# Side-chain edits to an antibody Fv against an actinomycete SCP domain

The site on this SCP domain-containing protein from Actinomycetes posed a mixed chemical problem. A few aromatic rings lay among serines, glycines and alanines, largely on loops, so a binder had to suit both nonpolar faces and exposed, polar backbone.

Target sequence: MNSQRSKAGCRAVRANSALQTAAQRHSADMAAKDYFSHTSKDGRTFADRIRAAGYRGSTIGENIAAGQSTASAVMRSWMASSGHRANILNCSFTALGVGHATGGSYGHYWTQDFGG

Starting Fv: VH: EVQLLESGGGLVQPGGSLRLSCAASGFPVSSDRMSWVRQAPGKGLEWVSSISPGNGKTYYADSVKGRFTISRDNSKNTLYLQMNSLRAEDTAVYYCARIVLSFDSNPTNQPVWGQGTTVTVSS VL: QAVLTQPASLSASPGASASLTCTLRSGISVSDNIIYWYQQKPGSPPQYLLRYNDDSHKQQGSGVPSRFSGSKDASANAGILLISGLQSEDEADYYCMIIESSRDVFGGGTKLTVL

HC and LC mark the binder's heavy and light chains, each numbered sequentially rather than by an antibody scheme. All structures and outcomes here were predicted by computation, and none was checked by experiment.

In the starting model, CDR-H3 met target Gly67, Gln68, Ser77, Ala80 and Tyr106, while the light chain's contacts included target Phe36, Ile64, His84, Ser105 and Tyr106. Each variant was built on and compared with the reference, meaning the best design at that point.

## HC Asp104Asn

Following HC Asp104Asn, predicted binding was reduced. The CDR-H3 aspartate had rested against target Ser77, in a helix. Asparagine kept its shape but removed the charge, and the variant could not be placed reliably. The aspartate had no salt bridge to lose, so the contacts did not explain the decline.

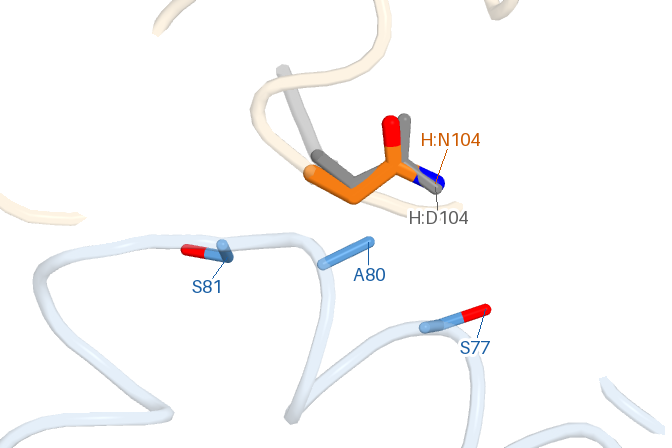
HC Asp104Asn, with the old side chain in gray, the new one in orange, and target Ser77, Ala80 and Ser81 in blue. Here and below, any dashes link polar atoms that lie close in one sampled model; the text goes by what most predictions agree on, which may be fewer bonds.

## HC Ser102Thr

With HC Ser102Thr, the Fv was predicted to bind far more tightly. Serine at this CDR-H3 position had touched target Gln68, whereas threonine lay against Gly67 as well. The added methyl group may have helped cover the backbone that glycine leaves exposed, at least in this background. This variant became the reference.

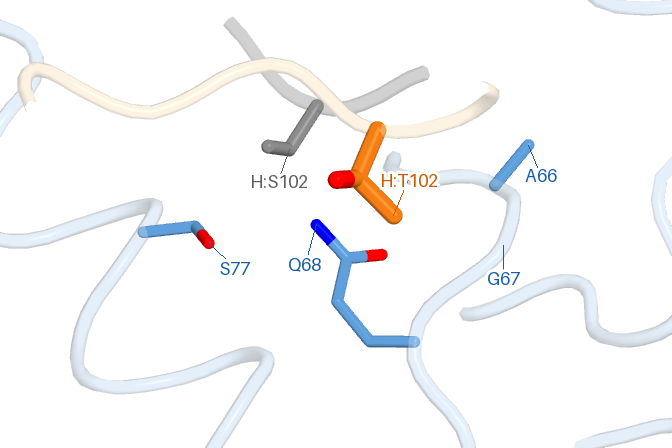
HC Ser102Thr beside target Ala66, Gly67, Gln68 and Ser77.

## LC Glu100Arg

For this binder, LC Glu100Arg was about neutral for modelled binding. Both residues only grazed target Asp34 and Ser105 from CDR-L3. Reversing a charge near an aspartate might have mattered, but the side chain was probably too peripheral. Glutamate was retained.

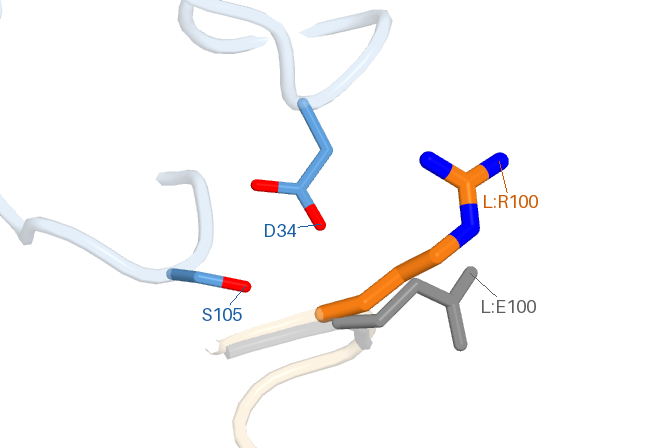
LC Glu100Arg near target Asp34 and Ser105.

## LC Ser56Thr

When it came to LC Ser56Thr, computed binding got much worse. The CDR-L2 serine had sat against target His84, while threonine only brushed Ser81, Gly83 and His84. A branch so close to the backbone may have fitted poorly against this helix. The edit was dropped.

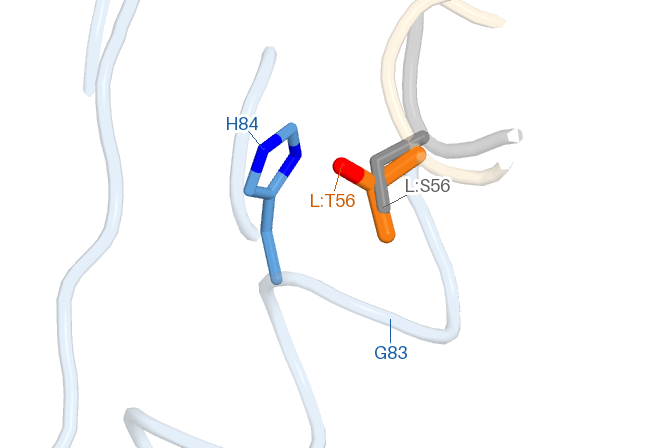
LC Ser56Thr next to target Gly83 and His84.

## LC His57Phe/Ser102Asn

In terms of predicted binding, LC His57Phe/Ser102Asn was a large step backward. LC His57, in CDR-L2, had nestled against target Phe36, Ile64 and His84, hydrogen-bonding to His84 and the Ile64 backbone. LC Ser102, in CDR-L3, had made a backbone hydrogen bond to target Ser105. The variant gave no dependable pose. Phenylalanine cannot supply histidine's hydrogen bonds, but either edit could have been responsible.

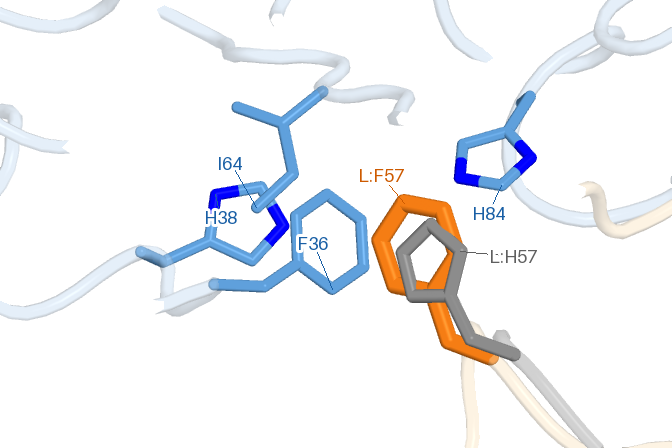
LC His57Phe among target Phe36, His38, Ile64 and His84.

## LC Ile34Phe/His57Tyr

Following LC Ile34Phe/His57Tyr, modelled binding was sharply reduced. LC Ile34, in CDR-L1, had contacted both target Phe36 and Tyr106, and LC His57 had shared Phe36 with it. Neither replacement could be positioned with confidence. Larger rings around the same target residue plausibly caused crowding, although their effects were not separated.

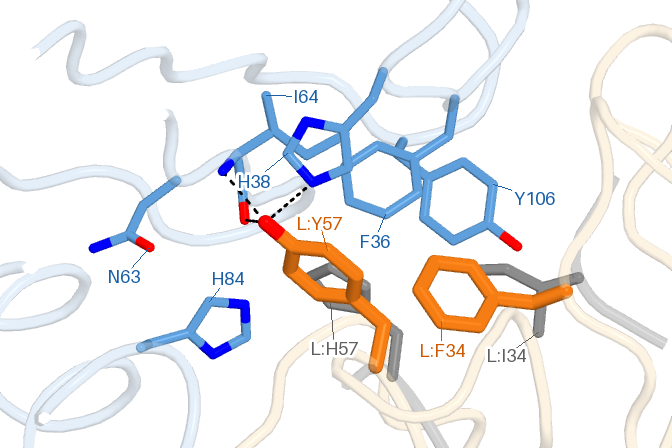
LC Ile34Phe/His57Tyr with target Phe36, Ile64, His84 and Tyr106.

## HC Phe103Leu/Ser105Leu

With HC Phe103Leu/Ser105Leu, the Fv was expected to bind much more loosely. HC Phe103 had made a backbone hydrogen bond to target Ser77, whereas its replacement merely skimmed Gln68 and Ser77. HC Ser105 had little contact with target Ala80 in this reference; leucine packed against it, and HC Asp104 settled onto target Ser77. The added packing in CDR-H3 apparently did not offset the lost bond or aromatic ring. Neither edit was kept.

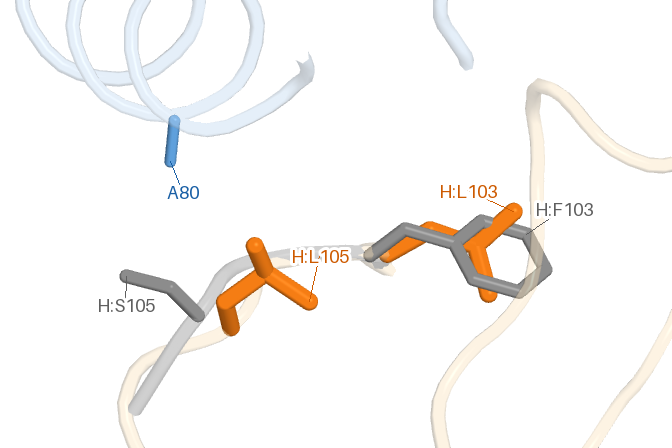
HC Phe103Leu/Ser105Leu near target Ala80.

## LC Ser102Leu

For this binder, LC Ser102Leu severely hindered predicted binding. Serine had formed a backbone hydrogen bond to target Ser105, and with leucine no reliable arrangement emerged. Leucine has the same backbone groups, so the likely difficulty was fitting a bulky, nonpolar side chain where the two loops met.

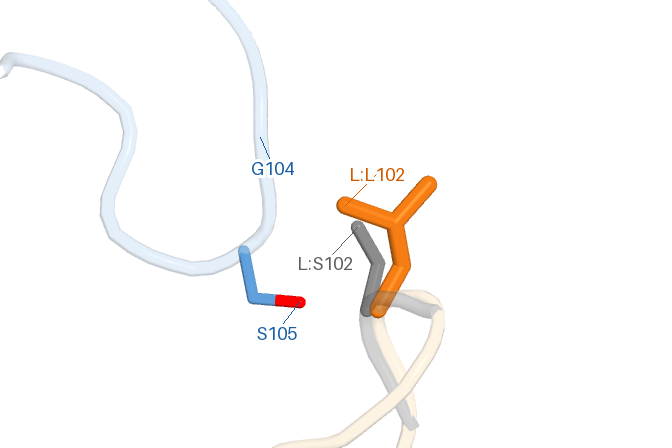
LC Ser102Leu beside target Gly104 and Ser105.

## HC Leu101Lys/LC Ile99Tyr

As for HC Leu101Lys/LC Ile99Tyr, computed binding got far worse. Both original residues had leaned on target Tyr106, from CDR-H3 and CDR-L3 respectively, and the isoleucine also touched Ser105. The variant's placement was uncertain. A charge on one side of the target ring, a larger residue on another, or both could have spoiled this nonpolar cluster.

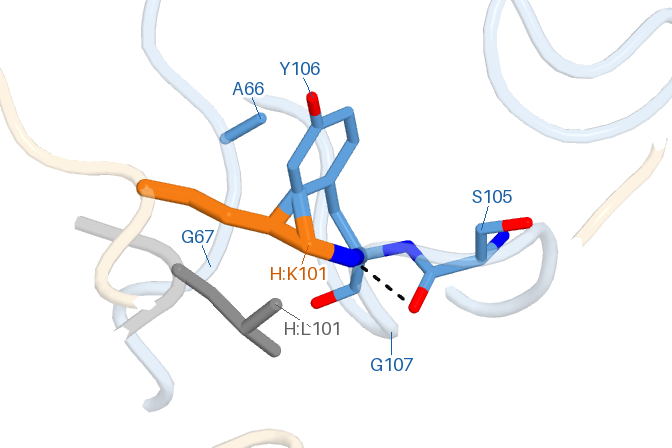
HC Leu101Lys with target Ala66, Gly67, Ser105 and Tyr106.

## LC His57Tyr/Ser102Leu

In terms of modelled binding, LC His57Tyr/Ser102Leu fell far behind the reference. The original residues had hydrogen-bonded to target Ile64, His84 and Ser105, and the variant had no trustworthy pose. Since LC Ser102Leu had been very damaging alone, this result said little about the tyrosine.

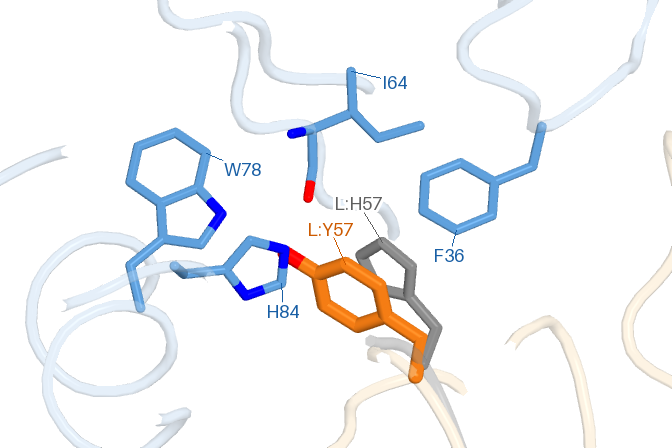
LC His57Tyr, laid onto the earlier design's pose, with target Phe36, Ile64, Trp78 and His84.

## HC Leu101Asp

Following HC Leu101Asp, predicted binding was greatly reduced. Leucine had lain against target Tyr106, while aspartate could not be located reliably. The two branch similarly, but a carboxylate is costly to strip of water beside an aromatic face. This single edit suggested that the position needed nonpolar character.

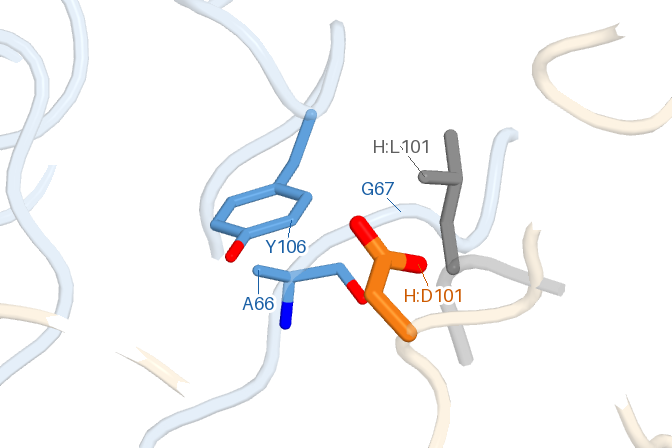
HC Leu101Asp near target Ala66, Gly67 and Tyr106.

## LC Asp32Gly/Ile99Leu

With LC Asp32Gly/Ile99Leu, the Fv was predicted to bind more tightly. In CDR-L1, glycine gave up the aspartate's contact with target Tyr35 and its salt bridge to Lys41, keeping the backbone-to-backbone hydrogen bond with Phe36. LC Leu99 stayed on target Tyr106 but left Ser105.

These losses did not explain a gain. Glycine may have relaxed the loop, or leucine may have suited the ring better. Both edits joined HC Ser102Thr in the new reference.

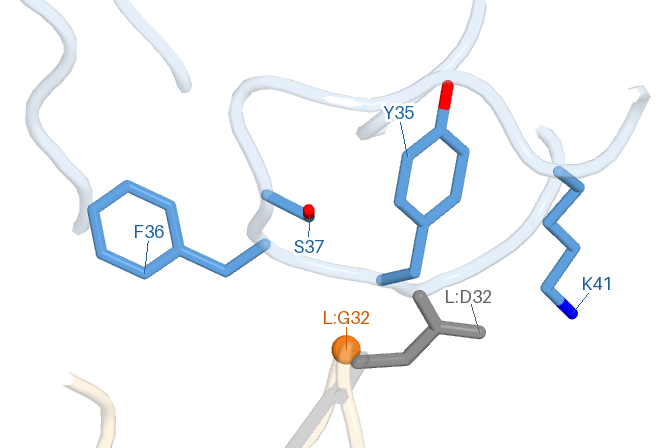
LC Asp32Gly beside target Tyr35, Phe36, Ser37 and Lys41.

## HC Asp104Leu/LC Ser101Gly

For this binder, HC Asp104Leu/LC Ser101Gly strongly hindered computed binding. Leucine packed against target Ser77, which the aspartate by then hardly reached. In CDR-L3, LC Ser101 had made backbone hydrogen bonds to target Asp34 and Ser105, and glycine kept only the latter. A more flexible loop may have been costly, as may removal of the heavy-chain charge. The reference stood.

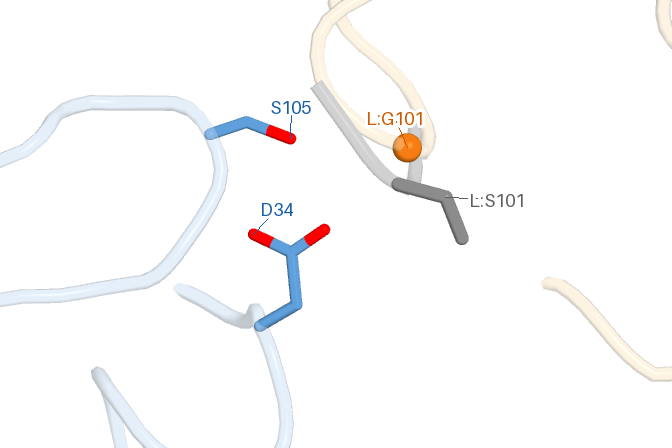
LC Ser101Gly with target Asp34 and Ser105.

## HC Ser105Asp/LC Ser102Asp

When it came to HC Ser105Asp/LC Ser102Asp, predicted binding got much worse. HC Asp105 turned a glancing contact with target Ala80 into packing and a backbone-to-backbone hydrogen bond, and also bonded to the Ser82 backbone. LC Asp102, however, lost the backbone bond to target Ser105 and only grazed that residue and Gly104.

Elsewhere, LC Ser101 lost its bond to target Asp34, while LC Ile34 gained a backbone bond to target Tyr106. Disruption along CDR-L3 may have outweighed the gains, though neither edit was tried alone.

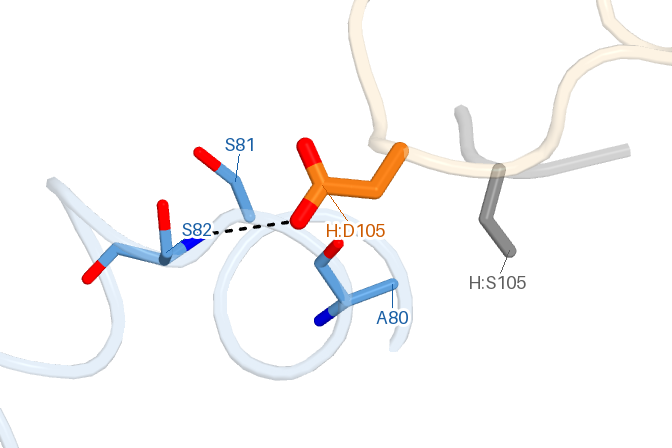
HC Ser105Asp next to target Ala80, Ser81 and Ser82.

## HC Thr102Ser

In terms of modelled binding, HC Thr102Ser was neither a clear gain nor a clear loss. Serine now contacted both target Gly67 and Gln68, just as threonine did. The earlier advantage of the methyl group therefore seemed to depend on the rest of the interface. Threonine stayed in the reference.

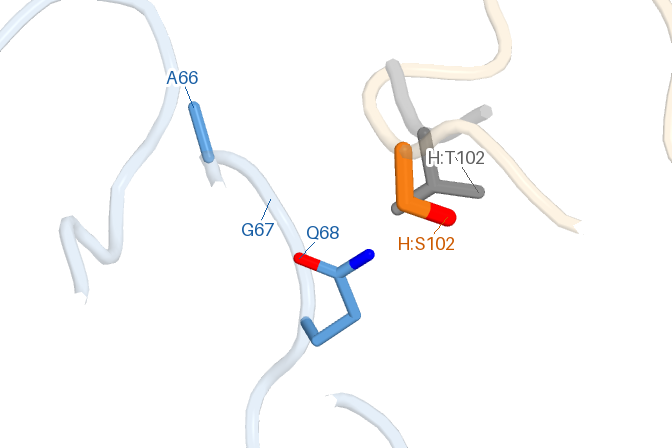
HC Thr102Ser beside target Ala66, Gly67 and Gln68.

## LC Ser56Asp/Ser101Lys

Following LC Ser56Asp/Ser101Lys, predicted binding was enhanced. LC Ser56 had only brushed target His84 in this reference, and aspartate lightly touched Ser81, Gly83 and His84. LC Lys101 preserved the backbone bonds to target Asp34 and Ser105.

The contacts offered no clear cause, especially as LC Thr56 had grazed the same residues and fared poorly. Lysine near target Asp34, or aspartate near the helix carrying His84, may have added electrostatic attraction, although no salt bridge appeared. Both edits were carried forward.

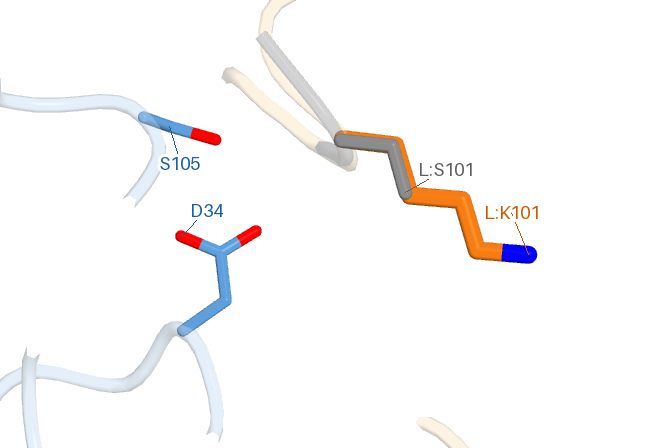
LC Ser101Lys near target Asp34 and Ser105.

## LC Gly32Glu/Ser102Gly

With LC Gly32Glu/Ser102Gly, the Fv was expected to bind much like the reference. Glutamate kept the backbone bond to target Phe36, packed against Tyr35 and Lys41, and formed a salt bridge with the latter. Glycine preserved the backbone bond to target Ser105.

In CDR-L2, LC Asp56 settled against target His84, but LC Asn53 lost its hydrogen bond to the target Phe36 backbone and LC His57 lost its packing against target Ile64. Gains and losses may have cancelled, and the edits were not adopted.

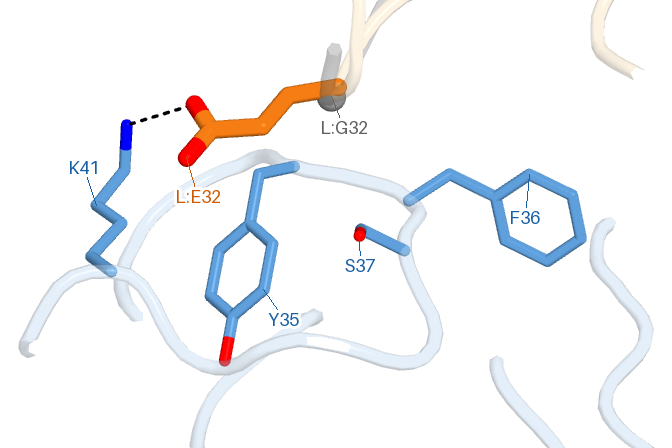
LC Gly32Glu with target Tyr35, Phe36, Ser37 and Lys41.

## The final design and what the target wants

The best design combined HC Ser102Thr with LC Asp32Gly/Ser56Asp/Ile99Leu/Ser101Lys. Its predicted binding was far better than that of the starting Fv, and its interface was modelled with confidence.

Final Fv: VH: EVQLLESGGGLVQPGGSLRLSCAASGFPVSSDRMSWVRQAPGKGLEWVSSISPGNGKTYYADSVKGRFTISRDNSKNTLYLQMNSLRAEDTAVYYCARIVLTFDSNPTNQPVWGQGTTVTVSS VL: QAVLTQPASLSASPGASASLTCTLRSGISVSGNIIYWYQQKPGSPPQYLLRYNDDDHKQQGSGVPSRFSGSKDASANAGILLISGLQSEDEADYYCMILEKSRDVFGGGTKLTVL

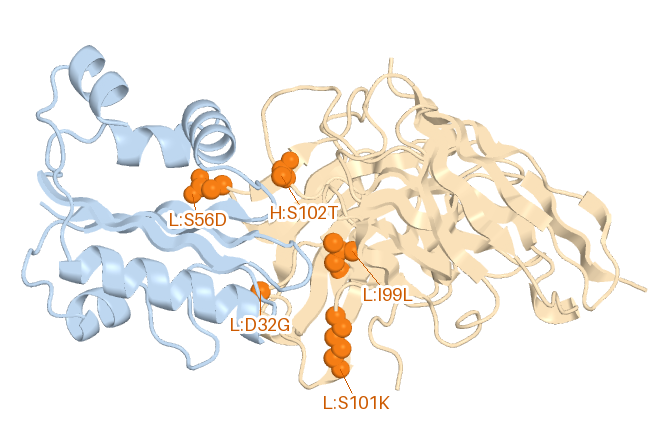
The final complex, with the target in pale blue, the binder in pale orange, and side chains that differ from the start as orange spheres.

The predictions favored medium-sized aliphatic side chains around the target's aromatic rings: HC Leu101 and LC Leu99 on Tyr106, and LC Ile34 on both Tyr106 and Phe36. LC His57 combined packing with hydrogen bonds at target Ile64 and His84, and LC Asn53 did the same at target Phe36. Charge at HC 101 was disfavored. So were larger rings at LC 34, 57 and 99, although these were tried only in paired edits.

Backbone hydrogen bonds carried much of the rest, linking LC 32 to target Phe36, HC 103 to target Ser77, LC 101 to target Asp34 and Ser105, and LC 102 to target Ser105. The better designs had glycine or glutamate at LC 32, phenylalanine at HC 103 and lysine at LC 101. LC 102 appeared to need a small residue, serine or glycine, since every variant with leucine, asparagine or aspartate there fared badly.

Elsewhere, the models favored keeping HC Asp104 and HC Ser105, using threonine at HC 102 (serine matched it in a later background), and having aspartate or serine rather than threonine at LC 56. They gave no clear reward to designs with a salt bridge to target Lys41, and disfavored variants that gained contacts at target Ser77 or Ala80 while losing existing backbone bonds.